# Antibody Fv variants against bacterial elongation factor P

The starting design was a 233-residue antibody Fv that sat, through its heavy chain, on an aromatic-rich β-strand surface of bacterial elongation factor P. All structures and binding effects here are a prediction model's estimates, not measurements.

Target sequence: MLNFNEIKLGSIVKFNNEPYVVTFAQHLKMGRGGAILKTKLKNLINGNVLEYSLKGSDKMEEAELKKIKASFLYKEKENYFFMDENNFEQFFLNKNILGDKIKFLKEGIITNILNFEKKPVAIELPPKIELKVISAPPGIKGDTAQGGTKAVTVETGAIINAPLFINNNDIIRVNTETGEYVERV

Starting design: VH: QVQLVQSGAEVKKPGASVKVSCKGSGYNIKYDNLHWVRQAPGQRLEWIGEILIRRLDIKYNQKFKGRVTLTVDISASTAYMELSSLRSEDTAVYYCARRLRPLGRPKYFIWGQGTLVTVSS VL: DVVMTQSPLSLPVTPGEPASISCRSSQSLLDSEGDNDLNWYLQKPGQSPQLLIYGASIRFSGVPDRFSGSGSGTDFTLKISRVEAEDVGVYYCMQRLEYPFTFGQGTKVEIK

Predicted structure:
């Protein structure tokens, strides 16, 4: 159980039997009602956001998430196949669970699968990954109005804005949290 | 397309051997735990054995008493089941199947299309 | 070997009506994690077996919600709330707790 003072930005709580992350937390003092904690909770299963306020004596149940280390193997249609690195069993996750993170899934990348009550709800990617460029426009000078970047396509099919000097078959490092180019490898 | 694709139907005489292939198409079979199951006409399904390809760990149903051999050619992404000293009662459809295990849940099979082996004189 | 016993072995049904298939094992199928290692498969004519239910009660992805599984330990049931024409075929339960893995005799579901 999390006390009023333990609930903060990034806390993972169980609310209505589903896992939520606290995305906003603000302590307010009320002249007649004592302290109130205003929160916004994001459902880790469906992405819905709700507002929830707590009084100073209120508690919330902490959600238990288990991390499962797994390597990505391949995709088939909307299903993405992984191998559990502990027992080497294969499983798949639907695109709906993975969201935009699919643009970083290349064969062999190690991820953490976040499980809530025996259900996968999210993945954690490495902070940075290296991706091969499979299509890059020519680095023609006349494109200076955009600050010297261009859209390139990487091996996962994702589109990354990269410097004009990036060519086909280059390996680029990308930040998986921001989606931004970091450097040429 | 990711699937298990098996070799075509075979007709054999008693005493011969048959070697059924199972190809992992569209993915790398080296990660699989593959199982073999057969079904004689009008009979229940019968588990033959398994091969955990990553470790080459093989288990057989003792009912087949040294007549069955499971092998794999990883470079061809193909597993094989060989059954020797065939008898008429070995006439059956032979299936390969791959094992999956959802996180925190029990295992199950996804099956190939089957291979009919007919043993007749 | 774990013996799996299905009942009935033949189940003629009228479309739109419920159907129920029993599977009994000669020993408990609860594993050390508290899961039942029992699966239900449907084999339509001329096809390979297809997964319906795993873990006794978990519906496989894409399986219609008219299929449900229940039971624990040694006694298991597959129910079809309203049978449709495409549901005809042979239904098998399978245990995968103990080697060798074993199947029930099959229950042939057909339209009256």
């Amino acid at each position: 159980m999390l006390n009023f003072n333990e609930i903060k930005l990034g806390s993972i709580v169980k609310f209505n039997n589903e896992p939520y992350v606290v995305t906003f937390a603000q302590h307010l003092k009320m002249g007649r009602g004592g302290a109130i904690l205003k929160t916004k909770l994001k459902n880790l299963i469906n992405g819905n956001v709700l507002e929830y306020s707590l009084k100073g004596s209120d508690k919330m149940e902490e959600a238990e998430l288990k991390k499962i280390k797994a390597s990505f193997l391949y995709k088939e249609k909307e299903n993405y196949f992984f191998m559990d690195e502990n027992n080497f069993e294969q499983f798949f996750l639907n695109k709906n669970i993975l969201g935009d993170k699919i643009k970083f899934l290349k064969e062999g990348i190690i991820t953490n699968i976040l499980n809530f009550e025996k259900k996968p709800v999210a993945i954690e990617l490495p902070p940075k990954i290296e991706l091969k460029v499979i299509s890059a426009p020519p680095g023609i000078k006349g494109d200076t109005a955009q600050g010297g970047t261009k859209a390139v396509t990487v091996e996962t099919g994702a589109i990354i804005n990269a410097p004009l000097f990036i060519n086909n078959n280059d390996i680029i490092r990308v930040n998986t949290e921001t989606g931004e180019y970091v450097e040429r490898v | 397309q990711v699937q298990l694709v098996q070799s075509g139907a075979e007709v054999k005489k008693p005493g011969a051997s048959v070697k059924v292939s199972c190809k992992g198409s569209g993915y790398n079979i080296k990660y699989d735990n593959l199982h073999w199951v057969r079904q004689a006409p009008g009979q229940r399904l019968e588990w033959i054995g398994e091969i955990l390809i990553r470790r080459l760990d093989i288990k057989y149903n003792q009912k087949f008493k040294g007549r069955v051999t499971l092998t794999v050619d990883i470079s061809a992404s193909t597993a094989y089941m060989e059954l020797s000293s065939l008898r008429s009662e070995d006439t059956a459809v032979y299936y390969c199947a791959r094992r999956l295990r959802p996180l925190g849940r029990p295992k199950y099979f996804i099956w190939g299309q089957g291979t009919l082996v007919t043993v007749s004189s | 070997d774990v013996v799996m016993t299905q009942s009935p072995l033949s189940l003629p049904v009228t479309p739109g009506e419920p159907a129920s298939i029993s599977c009994r094992s000669s020993q408990s199928l609860l594993d050390s994690e508290g899961d039942n290692d029992l699966n239900w498969y449907l084999q339509k004519p001329g096809q390979s077996p297809q997964l319906l239910i795993y873990g006794a009660s978990i519906r496989f992805s894409g399986v219609p919600d008219r299929f449900s599984g229940s039971g624990s330990g040694t006694d298991f049931t597959l129910k079809i709330s309203r049978v449709e024409a495409e549901d005809v075929g042979v239904y098998y339960c399978m245990q995968r707790l103990e080697y060798p893995f074993t199947f029930g005799q099959g229950t042939k579901v057909e339209i009256k």

Numbering is sequential along each chain. Heavy-chain CDR-H3 lay along the target strand from Glu89 to Phe92, with heavy-chain Arg99 and Lys107 both salt-bridged to target Glu89. Heavy-chain CDR-H1 met target Leu73, Tyr74, Met83 and Gln90, CDR-H2 reached target Phe88, and framework Val2 rested on target Tyr74 and Glu76. Each mutant was made from the best design so far, called the reference, and compared with it.

## The three heavy-chain loops

Heavy-chain Arg54→Tyr replaced a CDR-H2 residue that lay against target Phe88. Benchmarked against the starting design, the mutant ranked higher for predicted binding and became the reference. Tyr54 packed on target Met83, and the pose shifted. Heavy-chain Tyr31 traded target Met83 for Glu107, heavy-chain Arg55 reached target Phe88, and heavy-chain Val2 left target Tyr74. Heavy-chain Arg98 exchanged its hydrogen bond to target Gln90 for a salt bridge to Glu76. An aromatic ring probably suited this nonpolar patch, though the rearrangement may also have contributed.

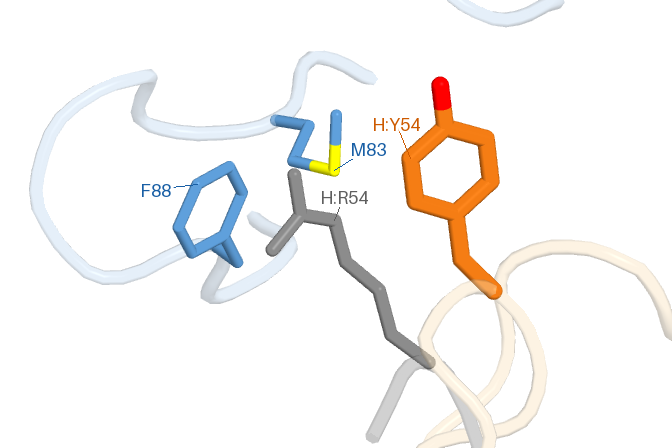
Heavy-chain Arg54→Tyr beside target Met83 and Phe88, with the old side chain gray, the new one orange and target residues blue. Here and below, any dashes link polar atoms that lie close in one sampled model; the text counts only contacts that most of the models share.

Heavy-chain Pro102→Gly removed a CDR-H3 ring that rested on target Phe92. Predicted binding was greatly diminished, and the model could not place the antibody with confidence. Glycine presumably both gave up the contact and loosened the loop.

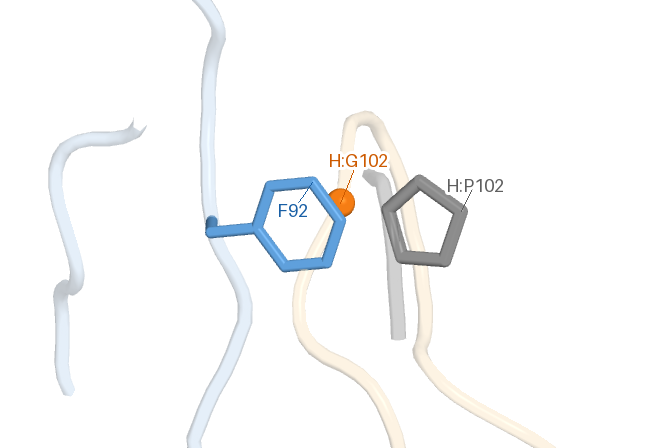
Heavy-chain Pro102→Gly, laid onto the reference pose, with target Phe92.

Heavy-chain Tyr31→Asn changed a CDR-H1 residue that touched target Leu73, Tyr74 and Glu107, hydrogen-bonding to Glu107 and, through backbone, to Gln90. With this mutation in place, the antibody was predicted to bind far more loosely. No reliable pose emerged, perhaps because asparagine was too short and polar to cover the surface under the ring.

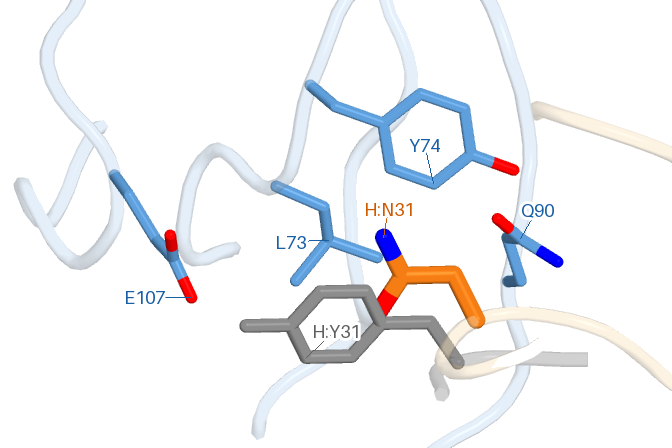
Heavy-chain Tyr31→Asn, laid onto the reference pose, with target Leu73, Tyr74, Gln90 and Glu107.

## The tip of CDR-H3

Heavy-chain Leu103→Pro altered a residue nestled among target Ile68, Phe91, Leu93, Ile113 and Pro120, its backbone hydrogen-bonded to that of Phe92. By the model's reckoning, the mutant was a much weaker binder than the reference, and its position was uncertain. Proline lacks a backbone NH and has little reach, so it likely disturbed both strand pairing and packing.

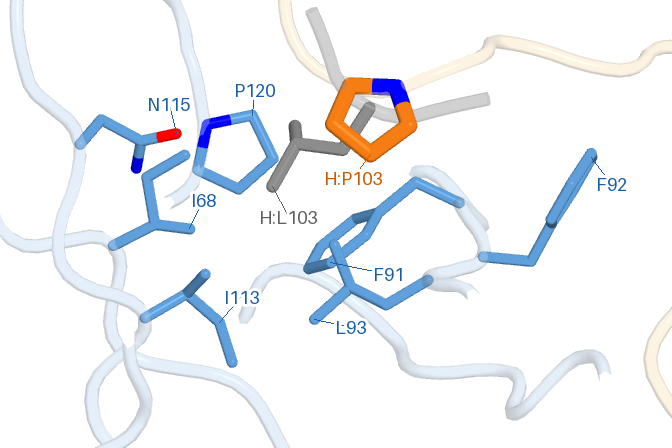
Heavy-chain Leu103→Pro, laid onto the reference pose, with target Ile68, Phe91, Phe92, Leu93, Ile113 and Pro120.

Heavy-chain Arg101→Leu replaced a residue that formed a salt bridge with target Glu89, touched Phe91 and paired with the Phe92 backbone. Relative to the reference, it made the antibody a far poorer predicted binder, with no settled pose. Losing the charge or the long side chain may have mattered, although later references managed without a steady salt bridge here.

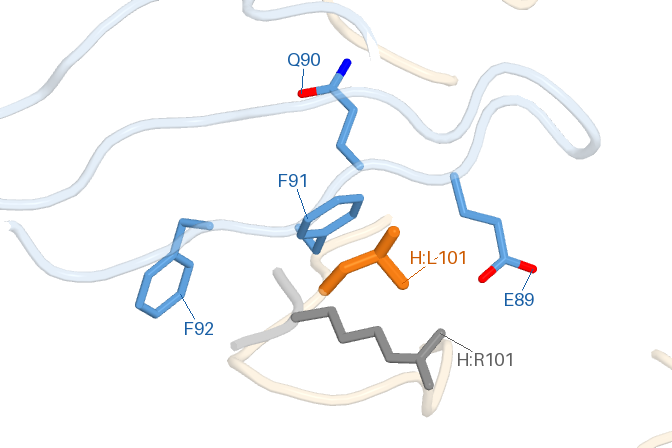
Heavy-chain Arg101→Leu with target Glu89, Gln90, Phe91 and Phe92.

Heavy-chain Leu103→Val shortened the side chain in the hydrophobic pocket around target Phe91 and Ile113. Against the reference, the mutant ranked far lower for predicted binding. The model found no dependable arrangement, suggesting that nonpolar character was insufficient without leucine's length and shape.

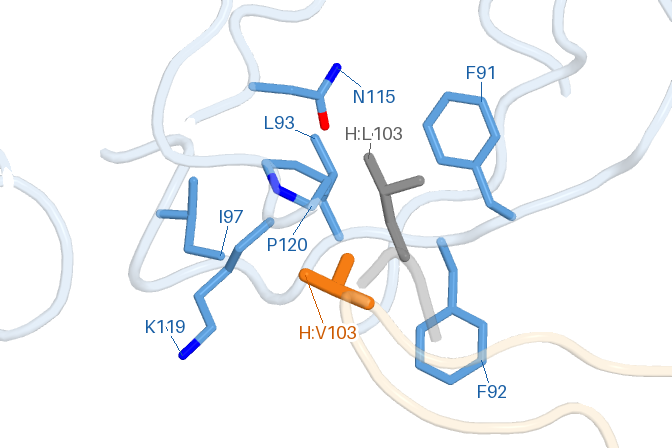
Heavy-chain Leu103→Val with target Phe91, Phe92, Leu93, Asn115 and Pro120.

Heavy-chain Gly104→Asn added a side chain where glycine had only grazed target Lys118. Modelled binding fell sharply, and the pose became uncertain. So slight a contact did not explain the loss; the loop may have needed glycine's small size or backbone freedom.

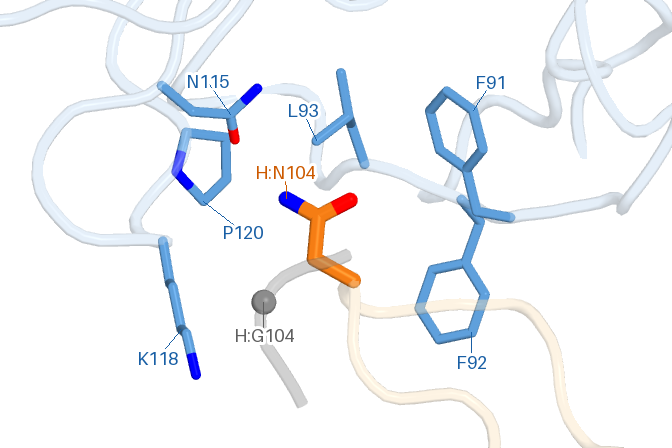
Heavy-chain Gly104→Asn, laid onto the reference pose, with target Phe91, Phe92, Leu93, Asn115, Lys118 and Pro120.

## The base of CDR-H3 and the surrounding loops

Heavy-chain Arg55→Ile changed the CDR-H2 residue that leaned on target Phe88. Once it was adopted, the antibody was predicted to bind more tightly, and this mutant, also carrying Tyr54, became the reference. Ile55 kept the Phe88 contact. Heavy-chain Arg99 gained a hydrogen bond to the target Gln90 backbone, while heavy-chain Tyr31 stopped packing on target Glu107. A compact nonpolar group probably matched the phenyl ring better than a flexible, charged one.

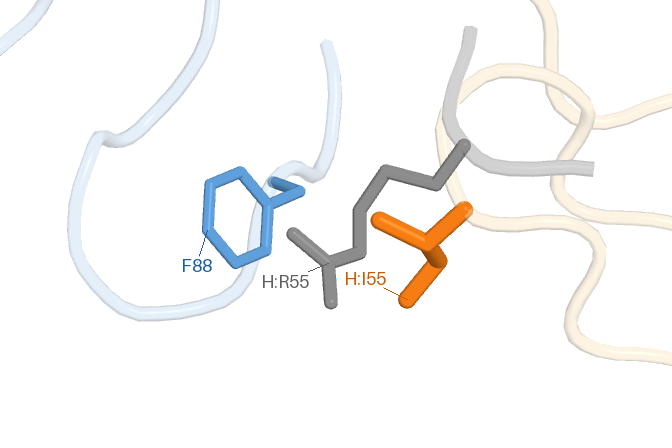
Heavy-chain Arg55→Ile with target Phe88.

Heavy-chain Arg98→Ser replaced a residue with a hydrogen bond to target Tyr74 and a salt bridge to Glu76. The model judged it a much weaker binder than the reference and gave no trustworthy pose. Serine, short and uncharged, presumably could serve neither partner.

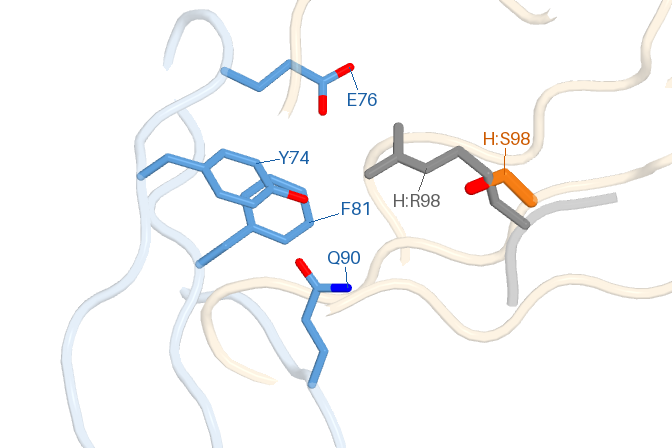
Heavy-chain Arg98→Ser, laid onto the reference pose, with target Tyr74, Glu76, Phe81 and Gln90.

Light-chain Asp37→Met altered a CDR-L1 residue with no consistent target contact. Relative to the reference, it made the antibody a poorer predicted binder. Methionine made no lasting contact either, but heavy-chain Arg101 gained a salt bridge to target Glu89, and heavy-chain Arg99 lost its bond to the target Gln90 backbone. The effect was presumably indirect, perhaps through the positioning of CDR-H3.

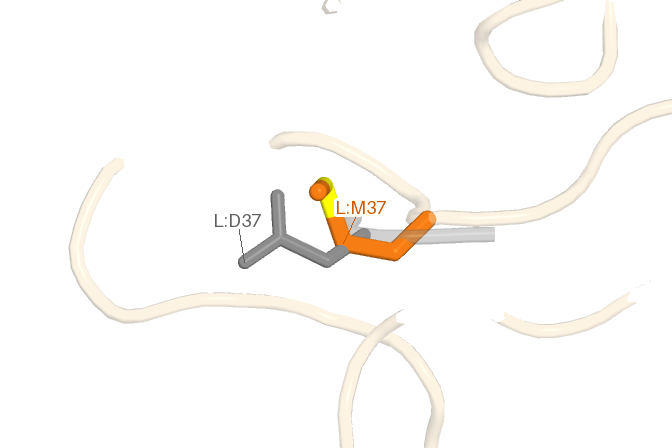
Light-chain Asp37→Met, with no target residue near enough to be drawn.

Heavy-chain Tyr31→Leu removed the ring that lay on target Leu73 and Tyr74 and hydrogen-bonded to Glu107. Computed binding was greatly diminished. Leucine still touched target Leu73 and made a backbone hydrogen bond to Gln90, but lost Tyr74 and Glu107. Together with the asparagine mutant, this suggested that the site favored a broad ring with a polar tip.

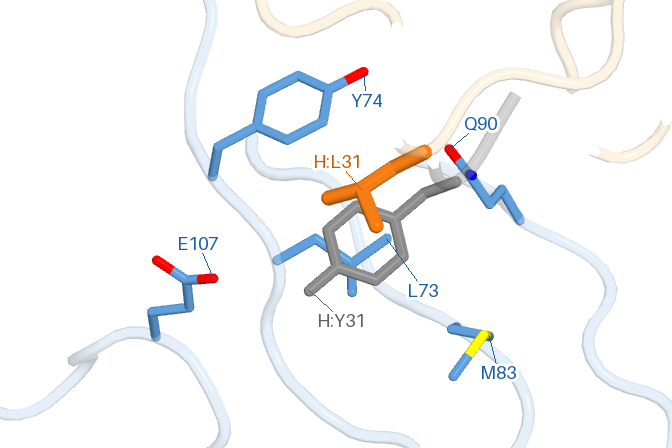
Heavy-chain Tyr31→Leu with target Leu73, Tyr74, Met83, Gln90 and Glu107.

Heavy-chain Leu100→Asp changed a CDR-H3 residue that sat against target Phe81. With aspartate there, the antibody was expected to bind far more loosely and could not be placed reliably. Burying a carboxylate against a phenyl ring, on a face already bearing glutamates, was probably costly.

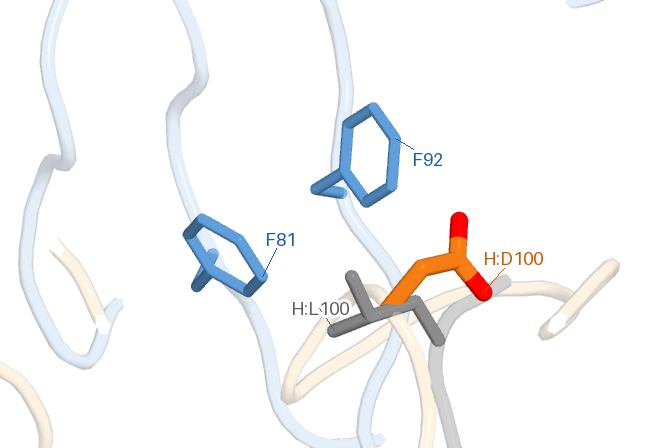
Heavy-chain Leu100→Asp, laid onto the reference pose, with target Phe81 and Phe92.

Heavy-chain Arg99→Leu replaced a residue salt-bridged to target Glu89 and hydrogen-bonded to the Gln90 backbone. By the model's reckoning, the mutant was about as good a binder as the reference, which was retained. Leucine made no steady target contact. Heavy-chain Lys107 still paired with target Glu89, which may have made the arginine dispensable.

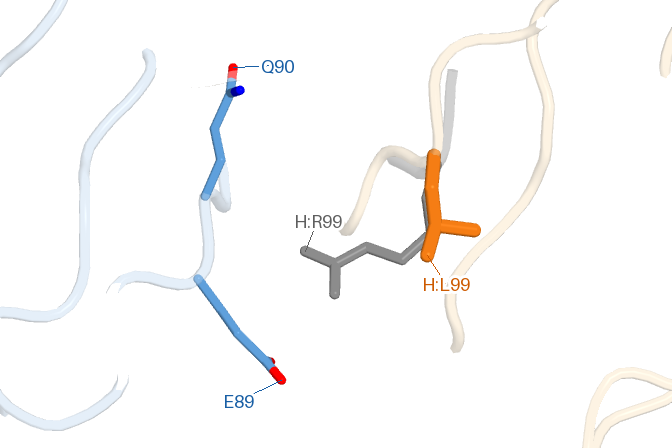
Heavy-chain Arg99→Leu with target Glu89 and Gln90.

Heavy-chain Arg98→Tyr put a ring in place of the side chain linking target Tyr74 and Glu76. Compared with the reference, it gave a far poorer predicted binder with no well-defined pose. Since neither a small nor a bulky neutral residue could substitute, arginine's charge and reach probably mattered.

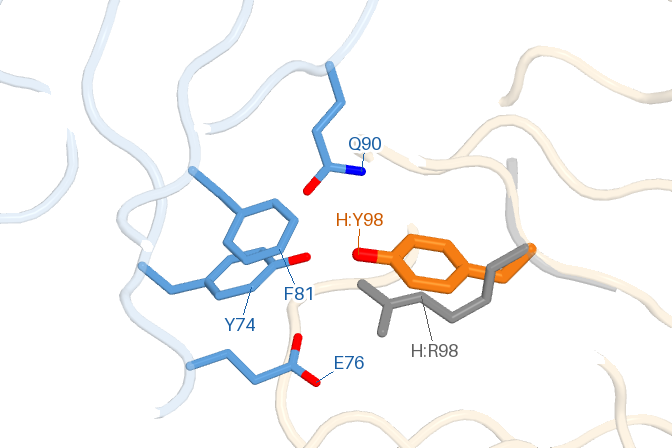
Heavy-chain Arg98→Tyr, laid onto the reference pose, with target Tyr74, Glu76, Phe81 and Gln90.

## Around target Phe92 and Tyr74

Heavy-chain Leu103→Ile placed an isomer where leucine had touched target Ile68, Phe91, Leu93, Ile113 and Pro120. Benchmarked against the reference, it ranked far lower for predicted binding. Isoleucine kept the backbone bond to target Phe92 and every pocket contact except Ile68. Heavy-chain Arg98 also lost its salt bridge to target Glu76, and heavy-chain Arg99 its bond to target Gln90. As with valine, branching next to the backbone seemed to fit the pocket poorly.

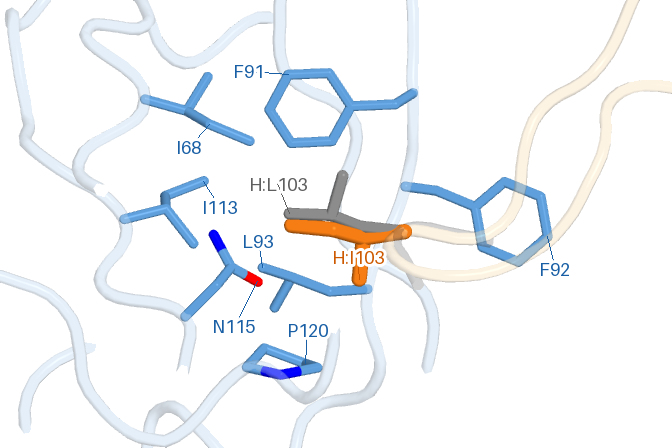
Heavy-chain Leu103→Ile with target Ile68, Phe91, Phe92, Leu93, Ile113 and Pro120.

Heavy-chain Pro102→Glu exchanged the ring resting on target Phe92 for an acidic side chain. Predicted binding was enhanced, and the mutant became the reference. Glu102 still packed on Phe92; heavy-chain Tyr27 gained contact with target Tyr74, and heavy-chain Arg99 lost its bond to target Gln90. Given the glycine result, this position seemed to need a side chain against Phe92 more than proline's rigidity. The contacts did not clearly explain glutamate's advantage.

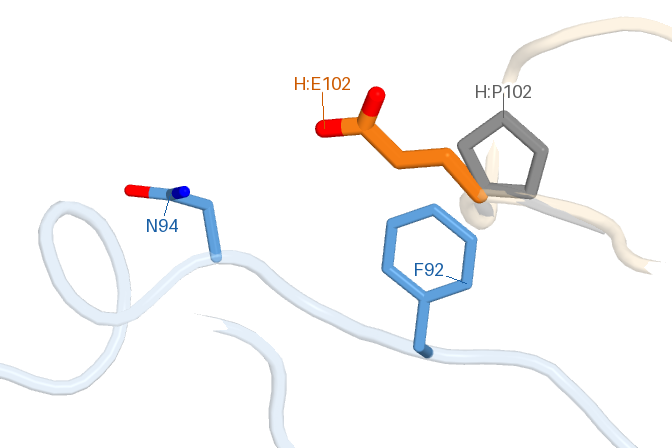
Heavy-chain Pro102→Glu with target Phe92 and Asn94.

Heavy-chain Asn28→Pro changed a CDR-H1 residue that only brushed target Tyr74 and Glu107. With proline in place, the antibody was predicted to bind about as before, and the mutation was not carried forward. Pro28 and heavy-chain Tyr31 both gained packing on target Tyr74, apparently with little net benefit.

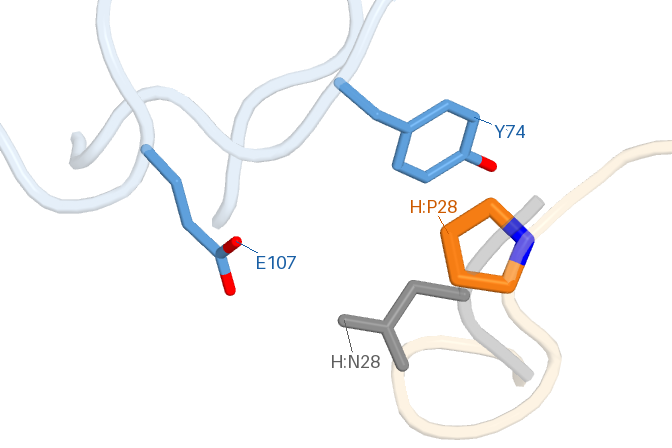
Heavy-chain Asn28→Pro with target Tyr74 and Glu107.

## The whole interface

The best design carried heavy-chain Arg54→Tyr, Arg55→Ile and Pro102→Glu. It ranked far above the start for predicted binding, with a confidently modelled interface.

Final design: VH: QVQLVQSGAEVKKPGASVKVSCKGSGYNIKYDNLHWVRQAPGQRLEWIGEILIYILDIKYNQKFKGRVTLTVDISASTAYMELSSLRSEDTAVYYCARRLRELGRPKYFIWGQGTLVTVSS VL: DVVMTQSPLSLPVTPGEPASISCRSSQSLLDSEGDNDLNWYLQKPGQSPQLLIYGASIRFSGVPDRFSGSGSGTDFTLKISRVEAEDVGVYYCMQRLEYPFTFGQGTKVEIK

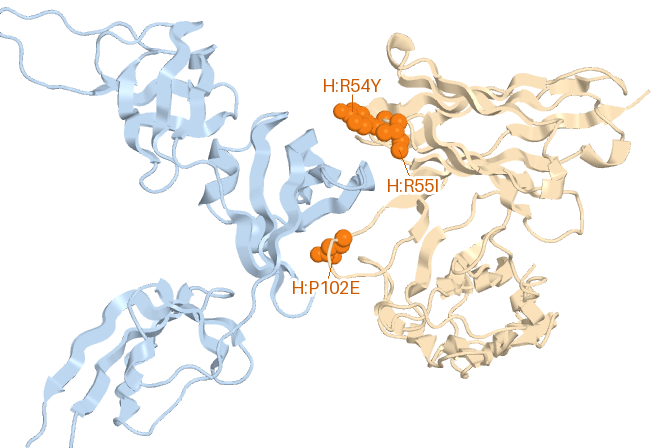
The final complex, with the target pale blue, the antibody pale orange and side chains that differ from the start as orange spheres.

The predictions favored a heavy-chain CDR-H3 paired with the target Phe92 backbone through Arg101 and Leu103. Within that loop, they favored leucine at 103 for the pocket around target Ile68 and Phe91, arginine at 98 for target Tyr74 and Glu76, nonpolar leucine at 100 for target Phe81, and glutamate at 102 against target Phe92. On the flanks, they favored heavy-chain Tyr31 between target Leu73 and Glu107, and aromatic or aliphatic residues at heavy-chain 54 and 55 over target Met83 and Phe88.

The changes to avoid, according to the model, were proline or β-branched residues at heavy-chain 103, glycine at 102, an acid at 100 and smaller residues at 31. Every tested replacement of heavy-chain Arg98, Arg101 or Gly104, or of light-chain Asp37, also lowered predicted binding. Heavy-chain positions 28 and 99 each tolerated the one substitution tried.